# Tuning an antibody Fv against a Paenibacillus receiver domain

The target is a cyclic-phosphate processing Receiver domain-containing protein from Paenibacillus.

Target sequence: MINVYLDDFRPCPAGFVLAKNAEECILLLEGEQIGILSLDFDLGWGQPTGLHVVQAMVEKGLYPQEVFLHTSSPSGKMQMYQLLLRHAPEHVRLHNGPMAG

Starting Fv, numbered sequentially along each chain: VH: EVQLVQSGAEVKKPGASVKVSCKASGYDFTGPFTHWVRQAPGQGLEWIGGIFPKRGLTKYRQKFQGRVTMTADTSTSTVYMELSSLRSEDTAVYYCARDEYVPTSRIYTNIFDVWGQGTLVTVSS VL: DVQVTQSPSSLSASVGDRVTITCRSSQSLSDGDTVIPLSWYLHKPGKAPQLLIYEASTRASGVPDRFSGSGSGTDFTLTISSLQPEDFATYYCMQIRNLELTFGQGTKVEIK

Computed backbone of the complex, before any changes:
Amino acid sequence: MINVYLDDFRPCPAGFVLAKNAEECILLLEGEQIGILSLDFDLGWGQPTGLHVVQAMVEKGLYPQEVFLHTSSPSGKMQMYQLLLRHAPEHVRLHNGPMAG
Amino acid sequence: EVQLVQSGAEVKKPGASVKVSCKASGYDFTGPFTHWVRQAPGQGLEWIGGIFPKRGLTKYRQKFQGRVTMTADTSTSTVYMELSSLRSEDTAVYYCARDEYVPTSRIYTNIFDVWGQGTLVTVSS
Amino acid sequence: DVQVTQSPSSLSASVGDRVTITCRSSQSLSDGDTVIPLSWYLHKPGKAPQLLIYEASTRASGVPDRFSGSGSGTDFTLTISSLQPEDFATYYCMQIRNLELTFGQGTKVEIK
């Protein structure tokens, strides 16, 4: 079981696997059991956002045990959070913000 | 066939409580939020709060904190709004409304397309 | 604490008139390329509110072409291009932010 950090810019936290874009994150969701998934929204100019990952999670029924949202985009965070809140199974722990520390 | 059906009119005295029901049919009521909105005579629409039964999440307008409780009964597909310490100012028609989060061309958005018929609550001495 | 203010609070109009109602939010409802939901409702006495416009400019299913919405940021407009007899009602804008709803105070459209 792995922990995944989706970000195109920030350093990956210790003990996390980095996904630099939506495609890489979706491949990890498809191929691995994920404990913590921490999502950014903005993943670079012209690139699919973290919302695209959340849409794929809902569409494919693929979820980590726990989700954090570490984006600075208020609108992007709200869209990812509302979609996860409404569609994720009850056992998935959801946070409308970043990991502590 | 999707609809919200509310309980009937209530007459209450100041200081009492009222519990209004909102029964969902034609959809899984645990999937969307259900919000409560009221309209007092001569006033506009006022949001009271909302409940998301799937996760047991409630949000209340600050004005109603401490006086409102929203609950759900999954066996009857019904949400409830209970308002306590009633005052004459609480005389209003109370509506429930479904908050669906649906795809658009680029993003997701909230749609409030299904409303209950309204419940008149009269608070008088 | 987001506030939404409508203008005017009431107006008198005739069938066939063009009617414009504005809605102003105390904080921006737009965030870069993402539109913060703002919607418009029609409300008649004794009936439930009826959704007209969502996402600032998208007509809900079954809403006639004479209803249109526009705007971004803090300023939003509902336009009725040619008022019909069934359009005499009170209109509300509503925003949702952080899963909390805020209605404008309403605009009553009355027959002249």

All structures and effects on binding described here are computed predictions, and none has been tested experimentally.

## VH CDR3 and target L83

VH Y101 lies against Q82, L83 and R86 on a target helix. What happens when Y101Q trades its aromatic ring for a polar amide?

Result: The candidate ranks far worse than the start, and no reliable binding pose emerges. This patch probably needs more nonpolar surface than glutamine offers.

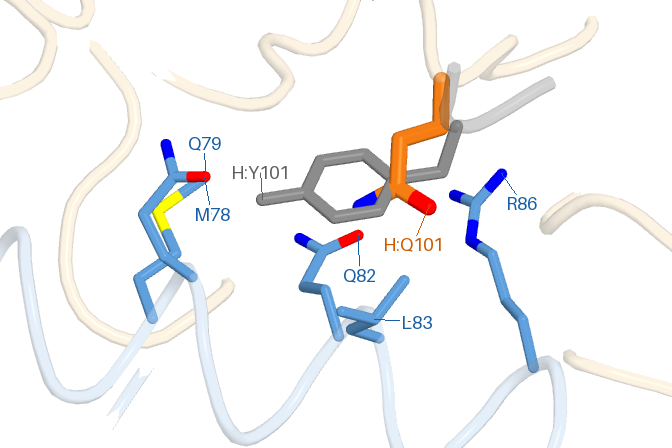
VH Y101Q, with the old side chain in gray, the new one in orange, and target residues including Q82, L83 and R86 in blue. Only one of the repeated predictions is pictured each time, with dashes for its possible hydrogen bonds; the text counts only contacts that most of the models share.

Further along the loop, VH Y108 touches target Q55 and L83. How does the smaller, nonpolar side chain of Y108L fare?

Result: It ranks lower than the start. Leucine keeps the L83 contact but loses Q55, and both its backbone and VH Y101 gain hydrogen bonds to target Q79. These apparently cannot make up for tyrosine's longer reach.

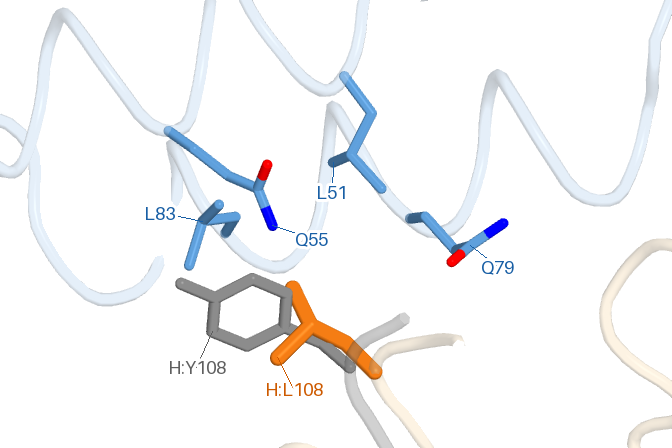
VH Y108L beside target L51, Q55, Q79 and L83.

## VH CDR1 and CDR2 around target L85

In CDR2, VH R55 rests on target L85 and L94 and hydrogen bonds to the backbone of L85, A88, P89 and V92. What does an aromatic ring do here, in R55Y?

Result: This mutation ranks far below the start, leaving the pose uncertain. Arginine can donate hydrogen bonds to backbone carbonyls where the helix gives way to a loop, an arrangement tyrosine probably cannot reproduce.

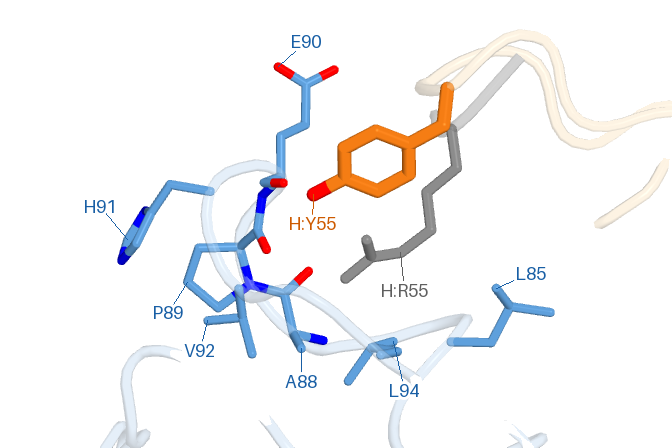
VH R55Y laid onto the earlier pose, near target L85, A88, P89, V92 and L94.

VH F33, in CDR1, also sits against target L85. Does the hydroxyl added by F33Y matter?

Result: The candidate ranks far worse than the start and cannot be placed on the target with confidence. The hydroxyl may crowd a snug contact or be buried without a partner.

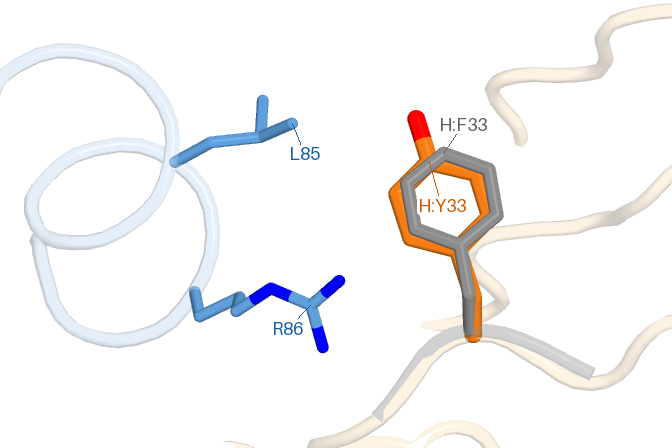
VH F33Y overlaid on the earlier pose, with target L85 and R86.

## The CDR3 loops along target Q79 to R86

VH N110 forms a hydrogen bond with target Q82. What follows when N110A cuts the side chain back to a methyl group?

Result: It ranks far lower, with no dependable pose, and the start remains the working design. Alanine's side chain cannot hydrogen bond, which suggests that the link to Q82 matters.

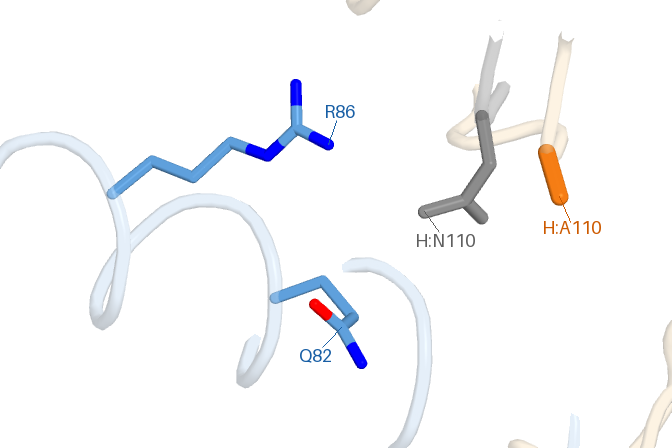
VH N110A next to target Q82 and R86.

Back at VH Y101, the ring covers target Q82, L83 and R86. How does a branched hydrocarbon compare, in Y101L?

Result: Y101L ranks better and becomes the working design. Leucine touches the same target residues, perhaps fitting them more comfortably while staying nonpolar. Elsewhere, VL D31 gains contact with target P74, while VH I107 eases off target Q79 and VL T34 leaves target S75.

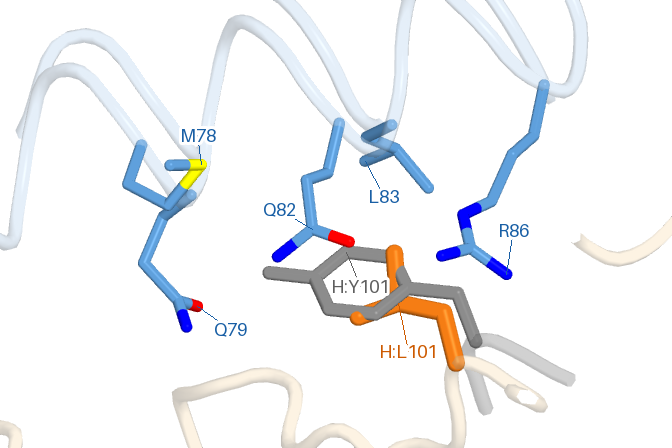
VH Y101L among target M78, Q79, Q82, L83 and R86.

VH L101 now fills the space by target Q82, L83 and R86. What if L101R puts a long, positively charged side chain there?

Result: The candidate ranks far worse than the working design, and its pose is unresolved. A likely cause is placing positive charge beside target R86 and the nonpolar L83.

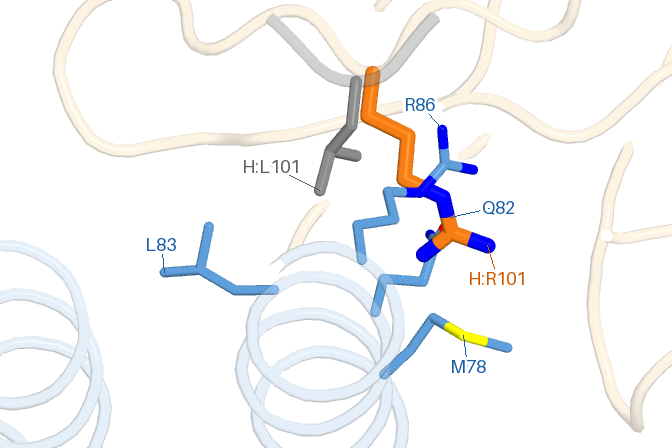
VH L101R laid onto the earlier pose, with target M78, Q82, L83 and R86.

VH L101T instead presents a short side chain with a hydroxyl to leucine's partners, target Q82, L83 and R86. Where does it rank?

Result: Far lower, without a trustworthy pose, so leucine stays. With tyrosine and leucine well ahead of glutamine, arginine and threonine, the site appears to want a substantial, uncharged hydrophobic surface.

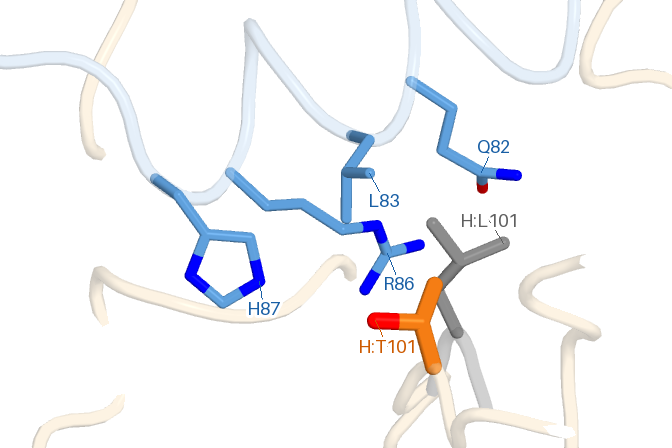
VH L101T near target Q82, L83, R86 and H87.

In the other chain's CDR3, VL L99 contacts target M78 and Q82. What comes of enlarging it with L99Y?

Result: The mutation ranks worse and is dropped. Tyrosine keeps Q82 and reaches target Y81 and L85, but gives up M78. VH I107 regains target Q79, while VL D31 loses target P74. The ring may nudge the Fv into a less favorable position.

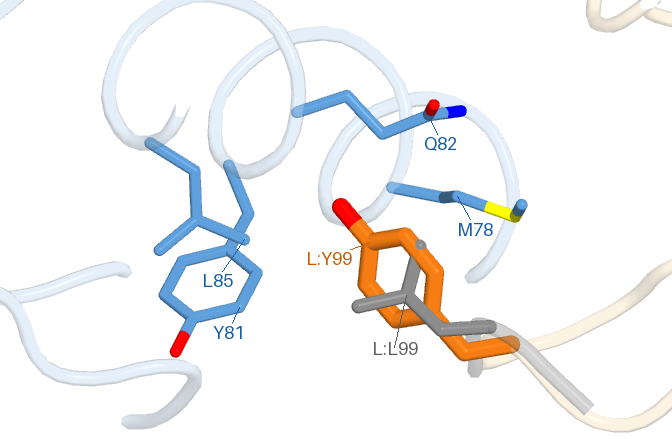
VL L99Y with target M78, Y81, Q82 and L85.

VH I107, in CDR3, only grazes target L51 and Q79 in the working design. What happens when I107G removes its side chain?

Result: This candidate ranks higher, making VH Y101L/I107G the working design. Glycine is just as marginal a contact, but the VL V35 backbone gains a hydrogen bond to target S75, and VL I96 meets target M78. Less bulk or a more flexible loop may let VL settle closer.

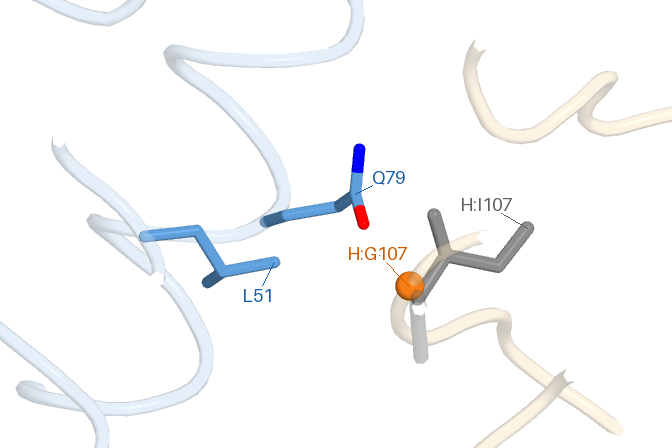
VH I107G beside target L51 and Q79.

VH N110 still hydrogen bonds to target Q82. How does a shorter polar side chain perform, in N110S?

Result: It ranks below the working design. Serine only brushes target Q82 and R86, and VL D31 loses its packing against target P74 and S75. As with alanine, the missing hydrogen bond is a plausible cause, and asparagine stays.

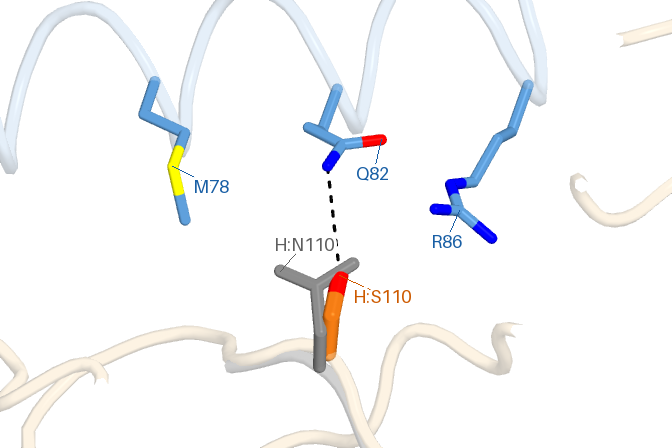
VH N110S near target M78, Q82 and R86.

VH G107 makes scant contact with target L51 and Q79. What does an imidazole ring bring, in G107H?

Result: Histidine ranks worse, so glycine is kept. The ring leans on Q79, but VL V35 loses its backbone hydrogen bond to target S75, and VL D31 swaps packing on S75 for a hydrogen bond. This fits the idea that bulk here, from isoleucine or histidine, interferes with how VL sits.

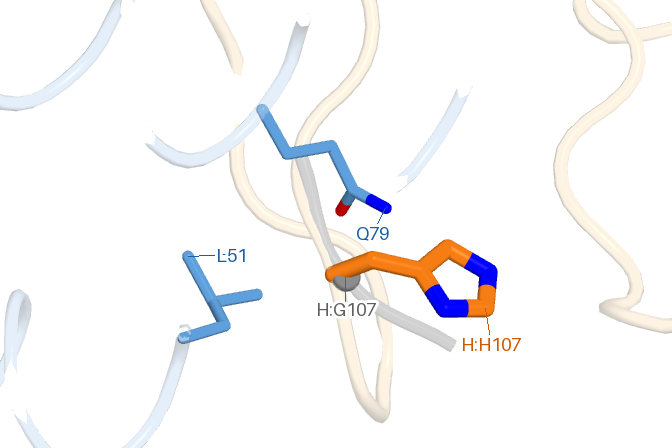
VH G107H with target L51 and Q79.

## The VH loops around target R86

VH F52, in CDR2, presses against target L85 and R86. How does the flexible, nonpolar side chain of F52M compare?

Result: The two rank about level, and the working design keeps phenylalanine. Methionine holds both contacts, suggesting that an aromatic ring is not essential. Nearby, VH R55 gains a hydrogen bond to the target backbone at L84 but loses those at P89 and V92, along with its L94 contact.

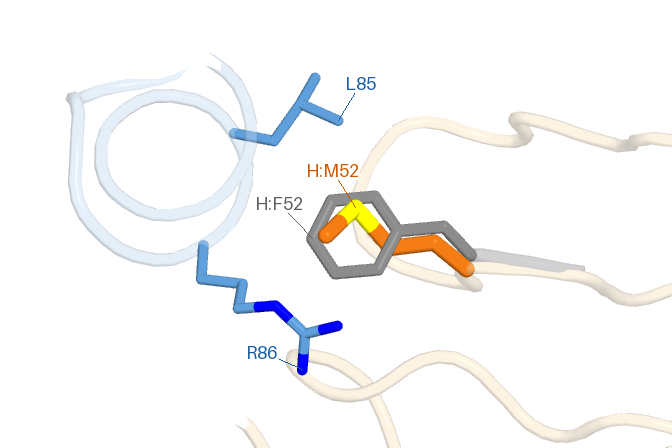
VH F52M beside target L85 and R86.

VH D99, in CDR3, forms a salt bridge and a backbone hydrogen bond with target R86. What changes when D99E carries the same charge one carbon further out?

Result: The candidate ranks lower, and aspartate stays. Glutamate hydrogen bonds to target Q82 and gives up the links to R86, so the position of the charge seems to matter.

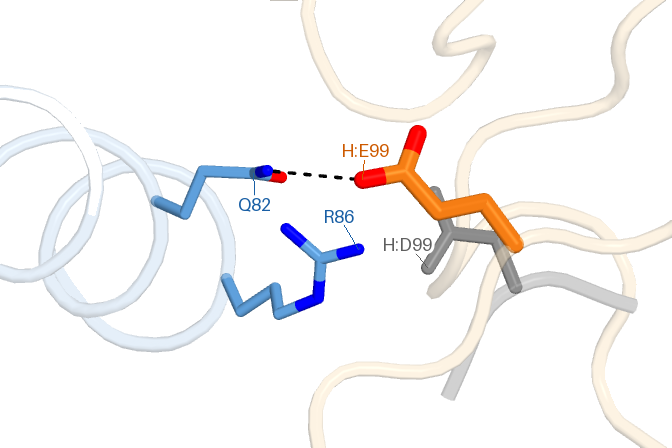
VH D99E with target Q82 and R86.

VH P32, in CDR1, sits at the edge of contact with target R86. What is the effect of P32D, which replaces its rigid ring with a short acid?

Result: P32D ranks better and joins the working design. Aspartate forms a salt bridge with R86, the likely source of the gain, and VL D31 adds a hydrogen bond to target S75. VH D99 no longer figures among the contacts, so D32 may be taking over its role.

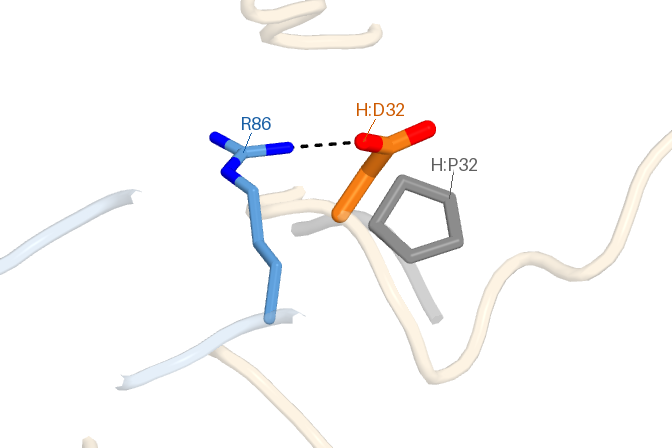
VH P32D next to target R86.

## What the target wants

The best design carries VH P32D/Y101L/I107G. It ranks far higher than the start, and its interface is predicted with confidence.

Final Fv: VH: EVQLVQSGAEVKKPGASVKVSCKASGYDFTGDFTHWVRQAPGQGLEWIGGIFPKRGLTKYRQKFQGRVTMTADTSTSTVYMELSSLRSEDTAVYYCARDELVPTSRGYTNIFDVWGQGTLVTVSS VL: DVQVTQSPSSLSASVGDRVTITCRSSQSLSDGDTVIPLSWYLHKPGKAPQLLIYEASTRASGVPDRFSGSGSGTDFTLTISSLQPEDFATYYCMQIRNLELTFGQGTKVEIK

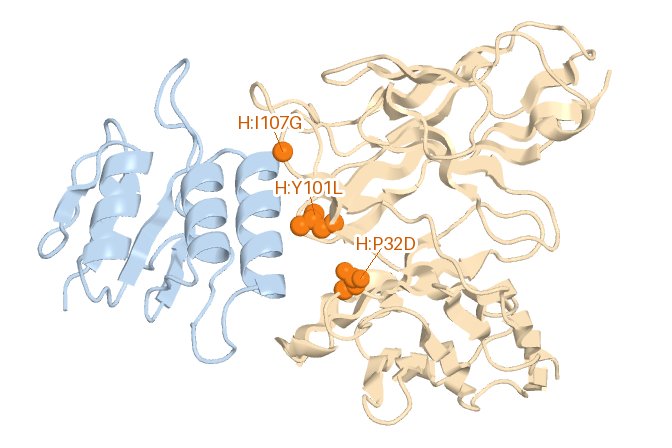
The final complex, with the target in pale blue, the binder in pale orange, and side chains that differ from the start as orange spheres.

The predictions favor hydrophobic cover for the target helix from Q82 to R86. That means leucine at VH 101, phenylalanine at VH 33, and phenylalanine or methionine at VH 52. Tyrosine at VH 108 spans target L83 and Q55, and leucine is preferred to tyrosine at VL 99.

Around this core, they favor well-placed polar groups: arginine at VH 55 for the target backbone past the helix, asparagine at VH 110 for target Q82, and aspartate at VH 32 for target R86. Glycine at VH 107 appears to help VL reach target S75 and M78.

For predicted binding, the things to avoid are small polar, amide or positively charged side chains at VH 101, a hydroxyl on VH F33, bulk at VH 107, a longer acid at VH 99, and replacements that sacrifice the hydrogen bonds of VH R55 or N110.